Q: What surface of the target does the binder cover?

A: The target is a phage-derived Gp49-like protein from Bacteroidales. The binder, a nanobody, lies across a strand, nearby loops and a helix near the target's C-terminus. All structures and outcomes here are computed, with interface scores of predicted complexes standing in for binding measurements.

Q: These are the sequences, each numbered sequentially rather than by an antibody scheme.

Target: MCYICTMEKEIRETYHSEEYDKYYNCLDEKIKAKYDYVESIIKTQYVVNKKFVKILEGTEFYEARVSVGTNEYRTIIFAIDARSFMESKRVIFLNSFLKKDTKQYKGEIEIARHIMNKYIVEDNDND

Starting nanobody: DVQLQASGGGSVQAGGSLRLSCVASQNVDDFLSTGWYRQVPGSQRERVALIYNGYPYYAGSVEGRFTISRDNAKNSIYLQMNNLKPEDSAVYYCRARDRDAYWGQGTQVTVSS

Predicted complex (target, then binder):
Amino acid sequence: MCYICTMEKEIRETYHSEEYDKYYNCLDEKIKAKYDYVESIIKTQYVVNKKFVKILEGTEFYEARVSVGTNEYRTIIFAIDARSFMESKRVIFLNSFLKKDTKQYKGEIEIARHIMNKYIVEDNDND
Amino acid sequence: DVQLQASGGGSVQAGGSLRLSCVASQNVDDFLSTGWYRQVPGSQRERVALIYNGYPYYAGSVEGRFTISRDNAKNSIYLQMNNLKPEDSAVYYCRARDRDAYWGQGTQVTVSS
């Protein structure tokens, strides 16, 4: 059992879109383990190092960052309940991809916005 | 206490345009989200357009026809409604949210064939 894991206080809840889960479930176990580690960092650390989470300049999003060998994986994430990631207590993982070049971000950001649109509709009447 | 006052509703023929305004009692930048919902009698309120953490999100049925905007100096939120259809007829409500949701009084939009 992971007794050390239960001693660290989680300060953020994380939520996963269906699109994120589909991508994650297709990753091999070594990559999944590193995804899980970065998610644990997001859940437990008030200040998160830029190697794990970085703002996407000019957007409403952040990216979670996973490196495995020469491969760089990115997940677009959103702070649901605050204007910044640091202040947030609720973060949603929207879509994930293997980074090949920076031109991918425009398309991935549009996908993230489509996913966000689904979740905002689902929350409309839950005042 | 947050107060919201919506205006700009009216009657138009299909294909027409209307511009809704909502004035808040405080700076609209203070909220995590601000936007517009609509309700047809007997149905739940539905999201029309919402600025959430600075980015506008639209219901699929209005995307490309409606535009939400803000004027922070005037504490105001606007909804420009173009190419109106009879199915857009509803009472329109502005909403602002931080932890709690605050609603304006409705303004009726009626689109005739």
């Amino acid at each position: 059992m992971c007794y050390i894991c239960t001693m660290e206080k989680e300060i953020r809840e994380t939520y996963h879109s269906e699109e994120y889960d589909k991508y994650y479930n297709c990753l091999d176990e070594k990559i999944k383990a590193k995804y899980d580690y970065v998610e644990s960092i997001i859940k437990t650390q008030y200040v998160v190092n830029k190697k794990f989470v970085k703002i996407l300049e000019g957007t409403e999003f952040y990216e979670a960052r996973v490196s495995v060998g020469t491969n760089e994986y990115r997940t677009i994430i959103f702070a649901i309940d605050a204007r910044s990631f640091m202040e947030s207590k609720r973060v949603i993982f929207l879509n994930s991809f293997l980074k090949k070049d920076t031109k991918q971000y425009k398309g991935e950001i549009e996908i993230a916005r489509h996913i966000m649109n689904k979740y905002i509709v689902e929350d409309n009447d839950n005042d | 206490d947050v107060q919201l006052q919506a205006s700009g509703g009216g009657s138009v023929q299909a294909g027409g345009s209307l511009r809704l305004s909502c004035v808040a009692s405080q700076n609209v930048d203070d909220f995590l989200s601000t936007g517009w919902y609509r309700q047809v009698p007997g149905s739940q309120r539905e999201r029309v357009a919402l600025i959430y953490n600075g980015y506008p999100y639209y219901a699929g049925s209005v995307e490309g026809r409606f535009t939400i905007s803000r004027d922070n100096a005037k504490n105001s939120i606007y909804l420009q409604m173009n190419n109106l259809k009879p199915e857009d007829s509803a009472v329109y409500y502005c909403r602002a949210r931080d932890r709690d949701a605050y609603w304006g009084q409705g303004t009726q939009v009626t689109v005739s064939s």

Each trial mutates the parent sequence, the best design so far, and is compared with it. What do L32R in CDR1 and Y57F in CDR2 do?

A: The predicted effect is strongly negative. In the parent, binder Leu32 rests against target Asp81 and Ala82. Binder Tyr57 hydrogen-bonds to target Glu60 and lies against Arg113, Met116, Asn117 and Ile120. Phenylalanine lacks the hydroxyl for that bond, and arginine puts a charge in leucine's place. Either could matter, but the variant has no reliable placement to inspect.

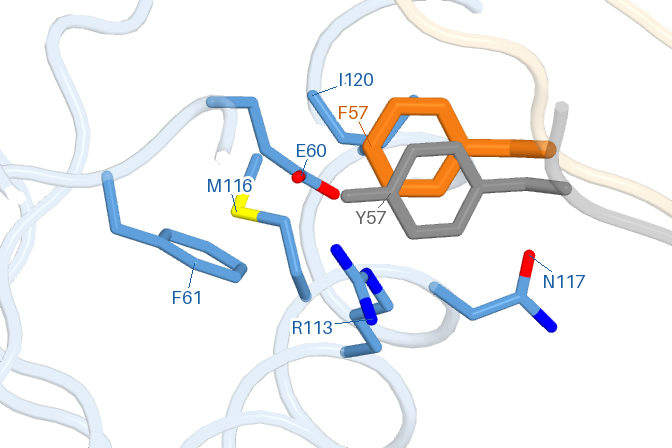
Y57F near target Glu60, Arg113 and Met116, with the old side chain gray, the new one orange and target residues blue. Each close-up shows one of several predicted models, with close polar atoms joined by dashes; the text follows the consensus of the predictions, so the two can differ.

Q: What about D30S, Y55R and Y57N?

A: This variant scores far below the parent, and its position on the target is uncertain. Binder Asp30 only grazes target Arg83, but Tyr55 in CDR2 leans on target Glu60 and Arg113. Arginine there might be repelled by Arg113, while Asn57 is probably too short to replace the tyrosine ring.

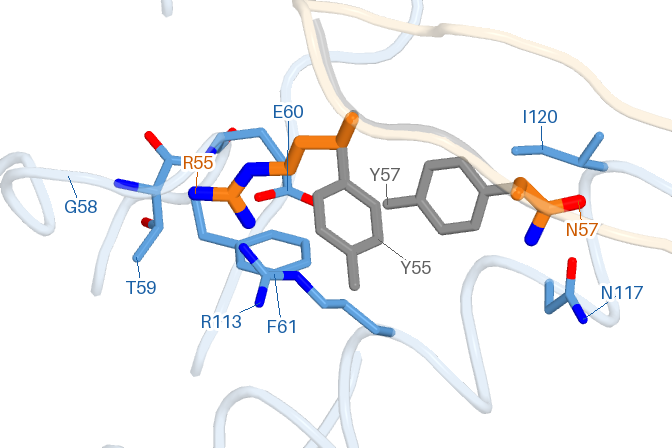
Y57N and Y55R laid onto the parent's pose, near target Glu60, Arg113 and Asn117.

Q: And D29T with Y57L?

A: By the model, the design is much less likely to bind, and no dependable complex emerges. Binder Asp29 in CDR1 hydrogen-bonds to target Arg83 through its backbone, which threonine could also do. Leu57 cannot hydrogen-bond to target Glu60, making it the likelier cause.

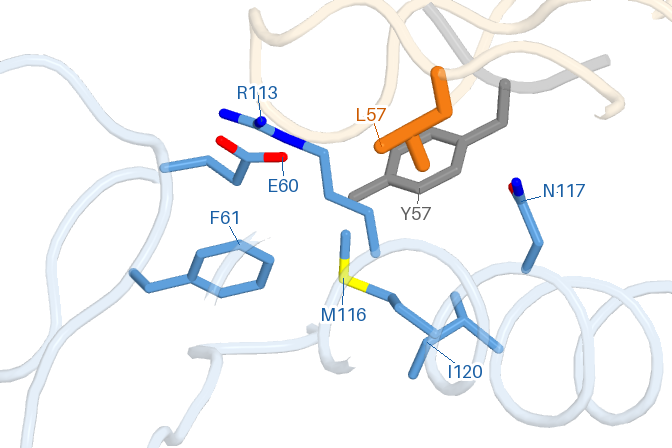
Y57L near target Glu60, Met116 and Ile120.

Q: How does Y52R in CDR2 fare with R97K in CDR3?

A: It scores about level with the parent, which stays. Binder Tyr52 contacts target Phe78, Ile80, Met116 and Ile120 and hydrogen-bonds to the Ile80 backbone. Arg52 keeps Phe78 and bonds to the backbones of Ala79, Ile80 and Ala82, while Lys97 gains a salt bridge to target Asp127. Binder Phe31 adds a backbone bond to target Arg83, and Asn53 leaves Phe78. Polar gains may offset the lost packing.

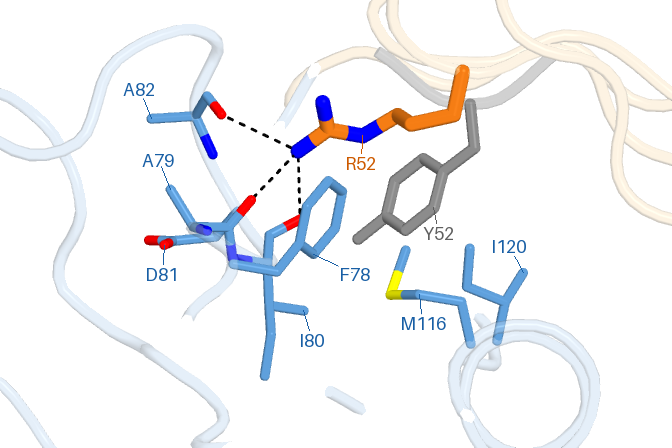
Y52R near target Phe78, Ala79, Ile80 and Ala82.

Q: What happens with D29E and A101S?

A: The pair outperforms in silico and enters the parent sequence. The contacts do not explain why. Binder Glu29 only brushes target Arg83, without the earlier backbone bond, and position 101 in CDR3 swaps a faint contact with target Asp127 for one with Asp123.

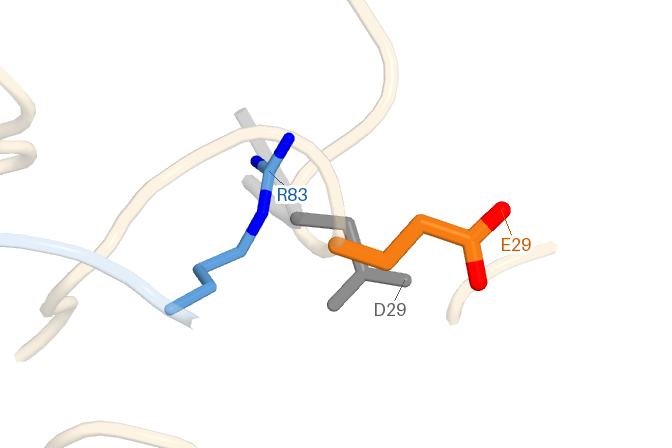
D29E beside target Arg83.

Q: What follows from L32D and R95Y?

A: They are predicted to diminish binding sharply, leaving no trustworthy arrangement. Binder Leu32 sits against target Asp81, Ala82 and Arg83, so aspartate would bring a like charge near Asp81. Tyrosine also cannot keep the salt bridge from binder Arg95, at the start of CDR3, to target Asp123.

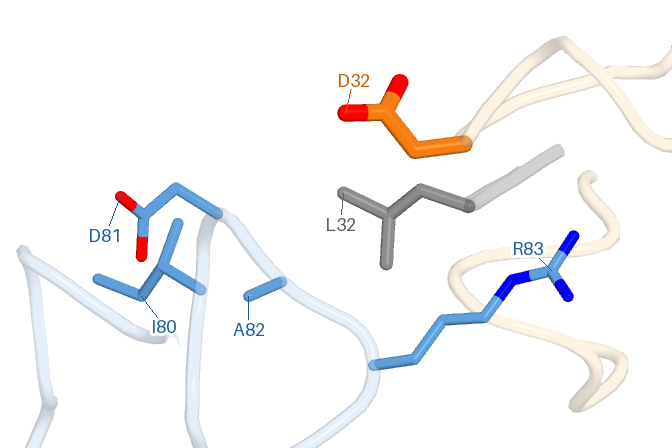
L32D near target Asp81, Ala82 and Arg83.

Q: How do Y55R, Y57I and R95S compare?

A: They underperform badly in silico, and the model cannot place the binder with confidence. Both binder tyrosines beside target Glu60 go, as does the Arg95 salt bridge to target Asp123. Isoleucine is hydrophobic but offers neither a flat ring nor a hydroxyl. No single loss can be blamed.

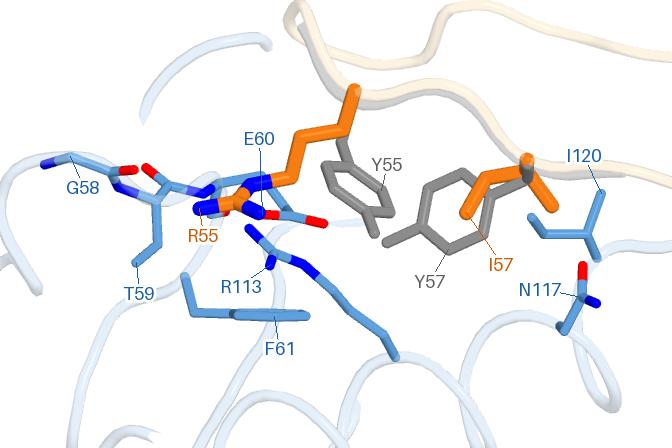
Y57I and Y55R laid onto the parent's pose, near target Glu60, Arg113 and Ile120.

Q: What of Y52V and N53S, both in CDR2?

A: The predicted effect is positive, and both are carried forward. Binder Val52 retains only target Phe78, giving up Met116, Ile120 and the Ile80 backbone bond. Ser53 contacts target Glu60, where Asn53 touched Phe78 and bonded to the Arg83 backbone. Elsewhere, binder Leu32 reaches Phe78, and binder Arg99 gains a salt bridge to target Asp81 and a bond to the Glu87 backbone. The smaller side chains may let the loops settle differently.

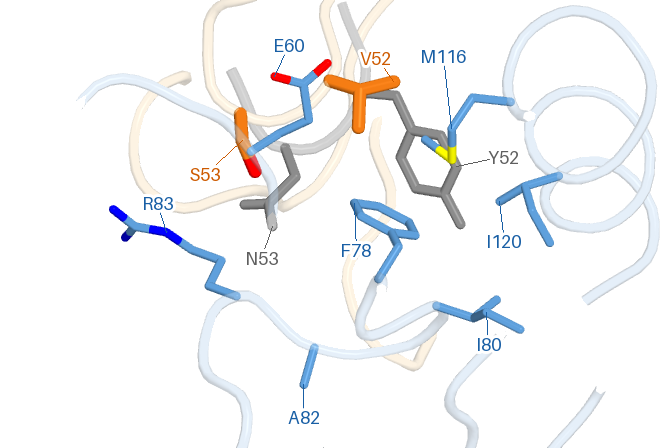
Y52V and N53S near target Glu60, Phe78 and Arg83.

Q: What do D30E and R97T do?

A: The model makes this variant far less likely to bind and finds no clear position for it. Binder Asp30 has little contact with target Arg83, but Arg97 now hydrogen-bonds to the target's Ile80 backbone. Threonine is probably too short to reach, though Glu30 may also contribute.

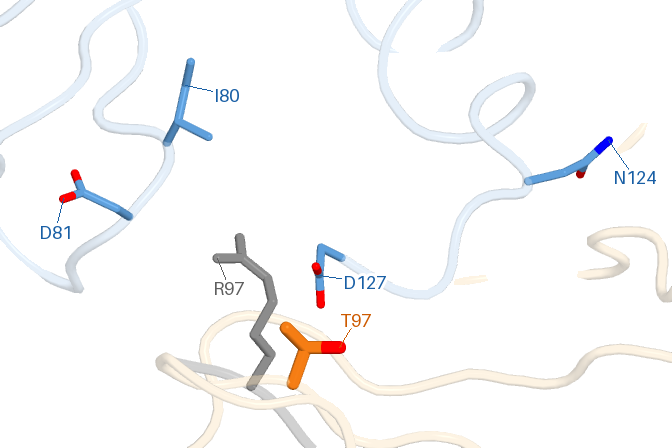
R97T near target Ile80, Asp81 and Asp127.

Q: And L32I with Y57F?

A: The result scores far below the parent, with an unreliable complex. Isoleucine branches closer to the backbone and might fit poorly where binder Leu32 meets target Phe78 and residues 81 to 83. Phe57 keeps the ring but cannot bond to target Glu60. With so mild a partner mutation, the hydroxyl looks important, although it is not isolated.

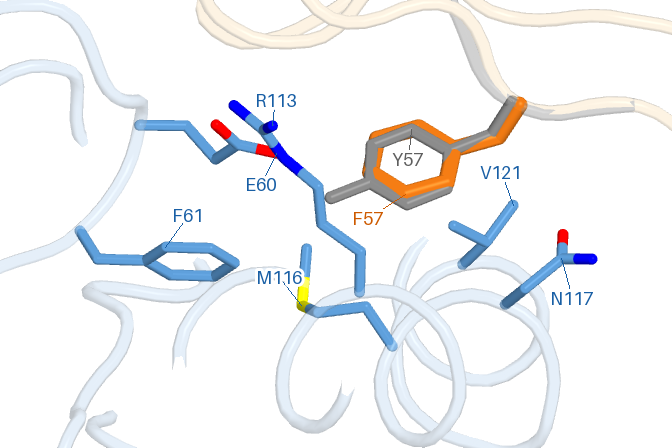
Y57F laid onto the parent's pose, near target Glu60, Arg113 and Met116.

Q: How do E29D and Y55F turn out?

A: They underperform in silico. Binder position 29 keeps its backbone bond to target Arg83. Phe55 lies against target Gly58, Thr59 and Glu60, losing the tyrosine's contact with Arg113, and binder Leu32 leaves target Phe78. The hydroxyl may help position the ring, but undoing D29E could also carry a cost.

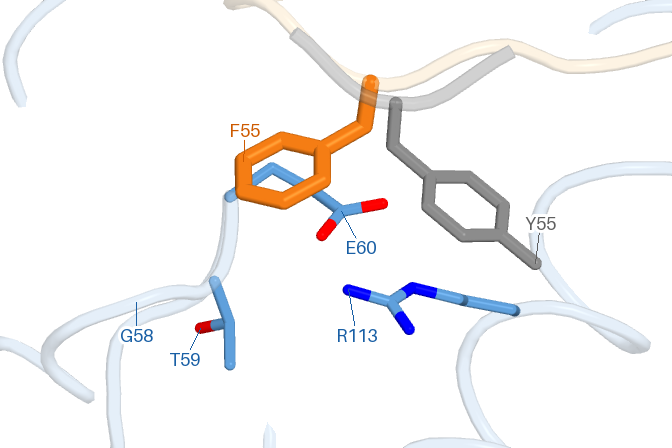
Y55F near target Gly58, Thr59, Glu60 and Arg113.

Q: What about F31R in CDR1 with Y57N?

A: The predicted effect is heavily negative, and the binder's placement is unresolved. Binder Phe31 skims target Arg83, so arginine could introduce repulsion. Asn57 probably cannot both reach target Glu60 and cover Arg113, Met116 and Asn117 as tyrosine does.

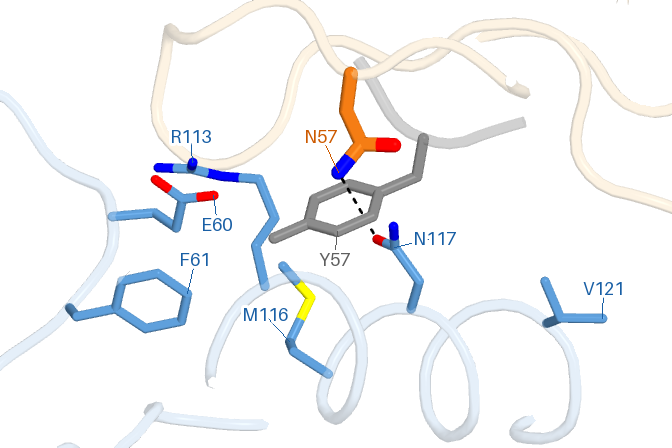
Y57N near target Glu60, Arg113 and Asn117.

Q: What comes of F31Y, V52Y and R95Y?

A: This design is more likely to bind, by the model, and becomes the parent. Binder Tyr52 regains target Met116, Ile120 and the Ile80 backbone bond, and Ser53 shifts from target Glu60 to Phe78. Tyr31 remains peripheral. The binder loses salt bridges from Arg95 to target Asp125 and from Arg99 to Asp81, along with Leu32's contact with Phe78, and its Arg97 nears the like charge of target Arg90. The restored ring plausibly outweighs these costs. Since R95Y is tolerated here, L32D looks the likelier problem in their earlier pairing.

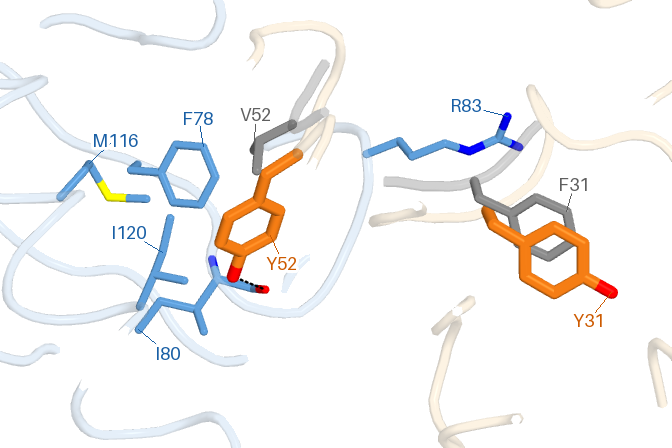
V52Y and F31Y near target Phe78, Ile80, Arg83 and Met116.

Q: What is the effect of S53R, Y58Q and S101K?

A: They are predicted to diminish binding greatly, despite new contacts. Binder Arg53 keeps target Phe78 and bonds to the Glu60 and Arg83 backbones, and Lys101 forms a salt bridge with target Asp123. Gln58 in CDR2, however, loses the backbone bond that Tyr58 makes to target Asn117. A bulky Arg53 might displace the loop, but the contacts leave the size of the drop unexplained.

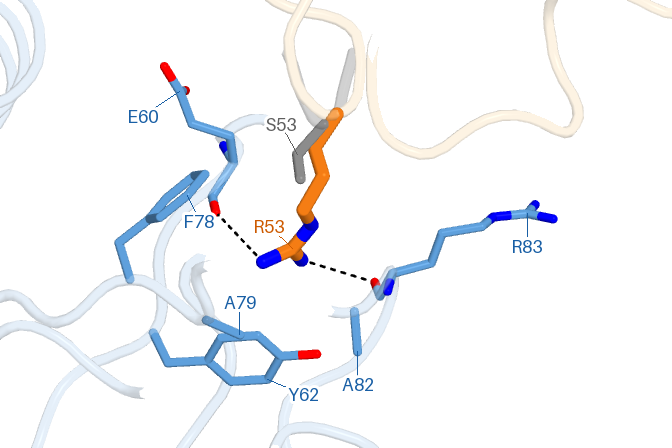
S53R near target Glu60, Phe78 and Arg83.

Q: And D30T with Y58H?

A: This pair is predicted to boost binding and is kept. Binder His58 preserves the backbone bond to target Asn117. Thr30 makes a backbone bond to target Arg83, which Asp30 only grazed, and binder Tyr31 adds another, while Leu32 loses touch with Arg83. A better-seated CDR1 may be the reason, though neither mutation is tested alone.

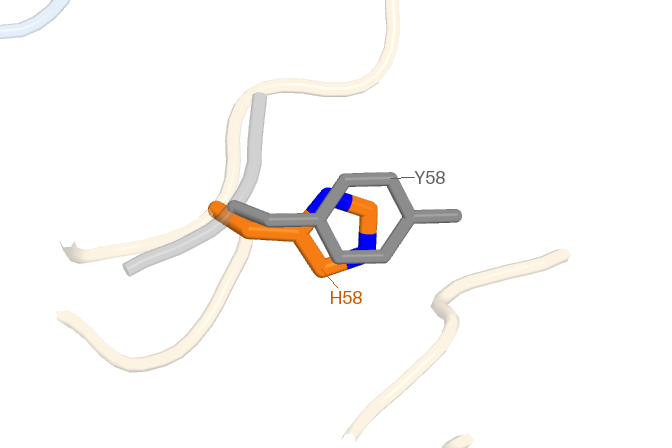
Y58H, with no target residue close enough to be drawn.

Q: How do L32V and L50I fare?

A: The variant scores below the parent. Binder Val32 still meets target Asp81 and Ala82, Ile50 in CDR2 presses more closely on target Ile120, and Arg97 bonds to the target's Ile80 backbone. But the backbone bonds from binder Tyr31 to Arg83 and His58 to Asn117 disappear, and binder Arg99 approaches target Lys89. The branched side chains may nudge both loops out of position.

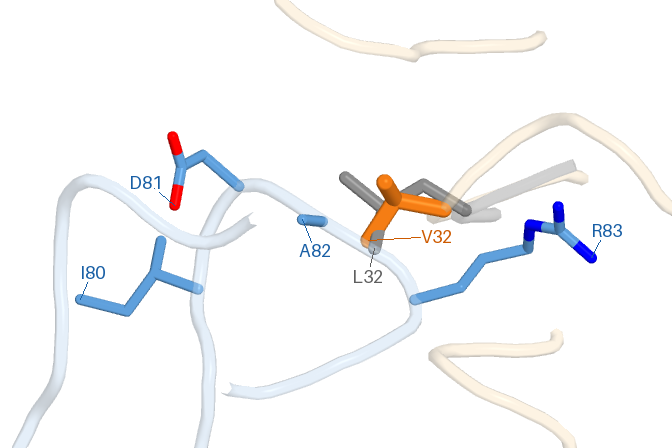
L32V near target Asp81 and Ala82.

Q: What do E29W and Y31D do?

A: They underperform severely in silico, with no convincing complex. Binder Glu29 and Tyr31 both hold target Arg83 through their backbones. A bulky tryptophan, or an aspartate replacing a ring, might distort that loop, even though aspartate's charge suits arginine.

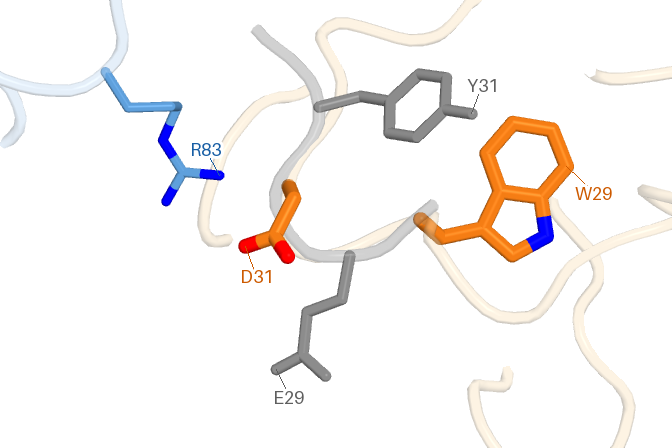
Y31D and E29W laid onto the parent's pose, beside target Arg83.

Q: Which design is best overall?

A: The one that gained D30T and Y58H. It scores far above the start, with a confidently predicted interface, and carries D29E, D30T, F31Y, N53S, Y58H, R95Y and A101S.

Final nanobody: DVQLQASGGGSVQAGGSLRLSCVASQNVETYLSTGWYRQVPGSQRERVALIYSGYPYHAGSVEGRFTISRDNAKNSIYLQMNNLKPEDSAVYYCYARDRDSYWGQGTQVTVSS

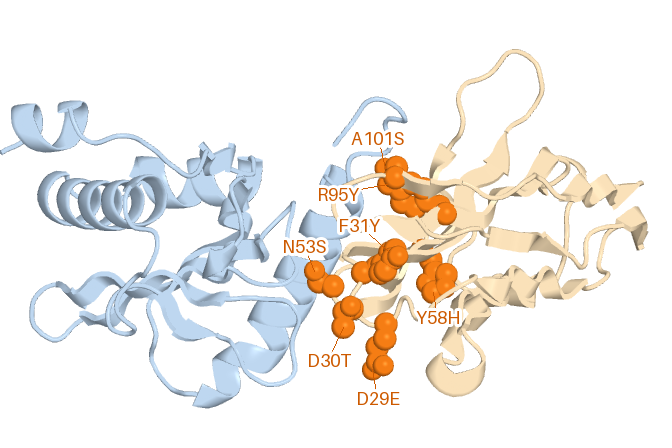
The final complex, with the target pale blue, the binder pale orange and side chains that differ from the start as orange spheres.

Q: What does this target want from a binder?

A: The predictions favor a tyrosine-rich CDR2. Binder Tyr57 bonds to target Glu60 and covers the helix, and every variant replacing it scores far lower, though always with other mutations present. Tyr55 lies against target Glu60 and Arg113. Tyr52 spans target Phe78, Met116 and Ile120, but this position is more forgiving, accepting valine or arginine in some combinations. Beside it, a small serine at 53 is favored.

In CDR1, the predictions favor Glu29, Thr30 and Tyr31, whose backbones hold target Arg83, and leucine at 32 against Asp81 and Ala82. Binder His58 and framework Arg47 bond to target Asn117, and framework Tyr37 contacts Glu122.

The predictions argue against a charge at binder position 32, arginine at 55, loss of the tyrosine at 57, and changes that disturb the backbone bonds to Arg83 and Asn117. Added salt bridges to the target's acidic tail bring no evident predicted gain in the combinations tried.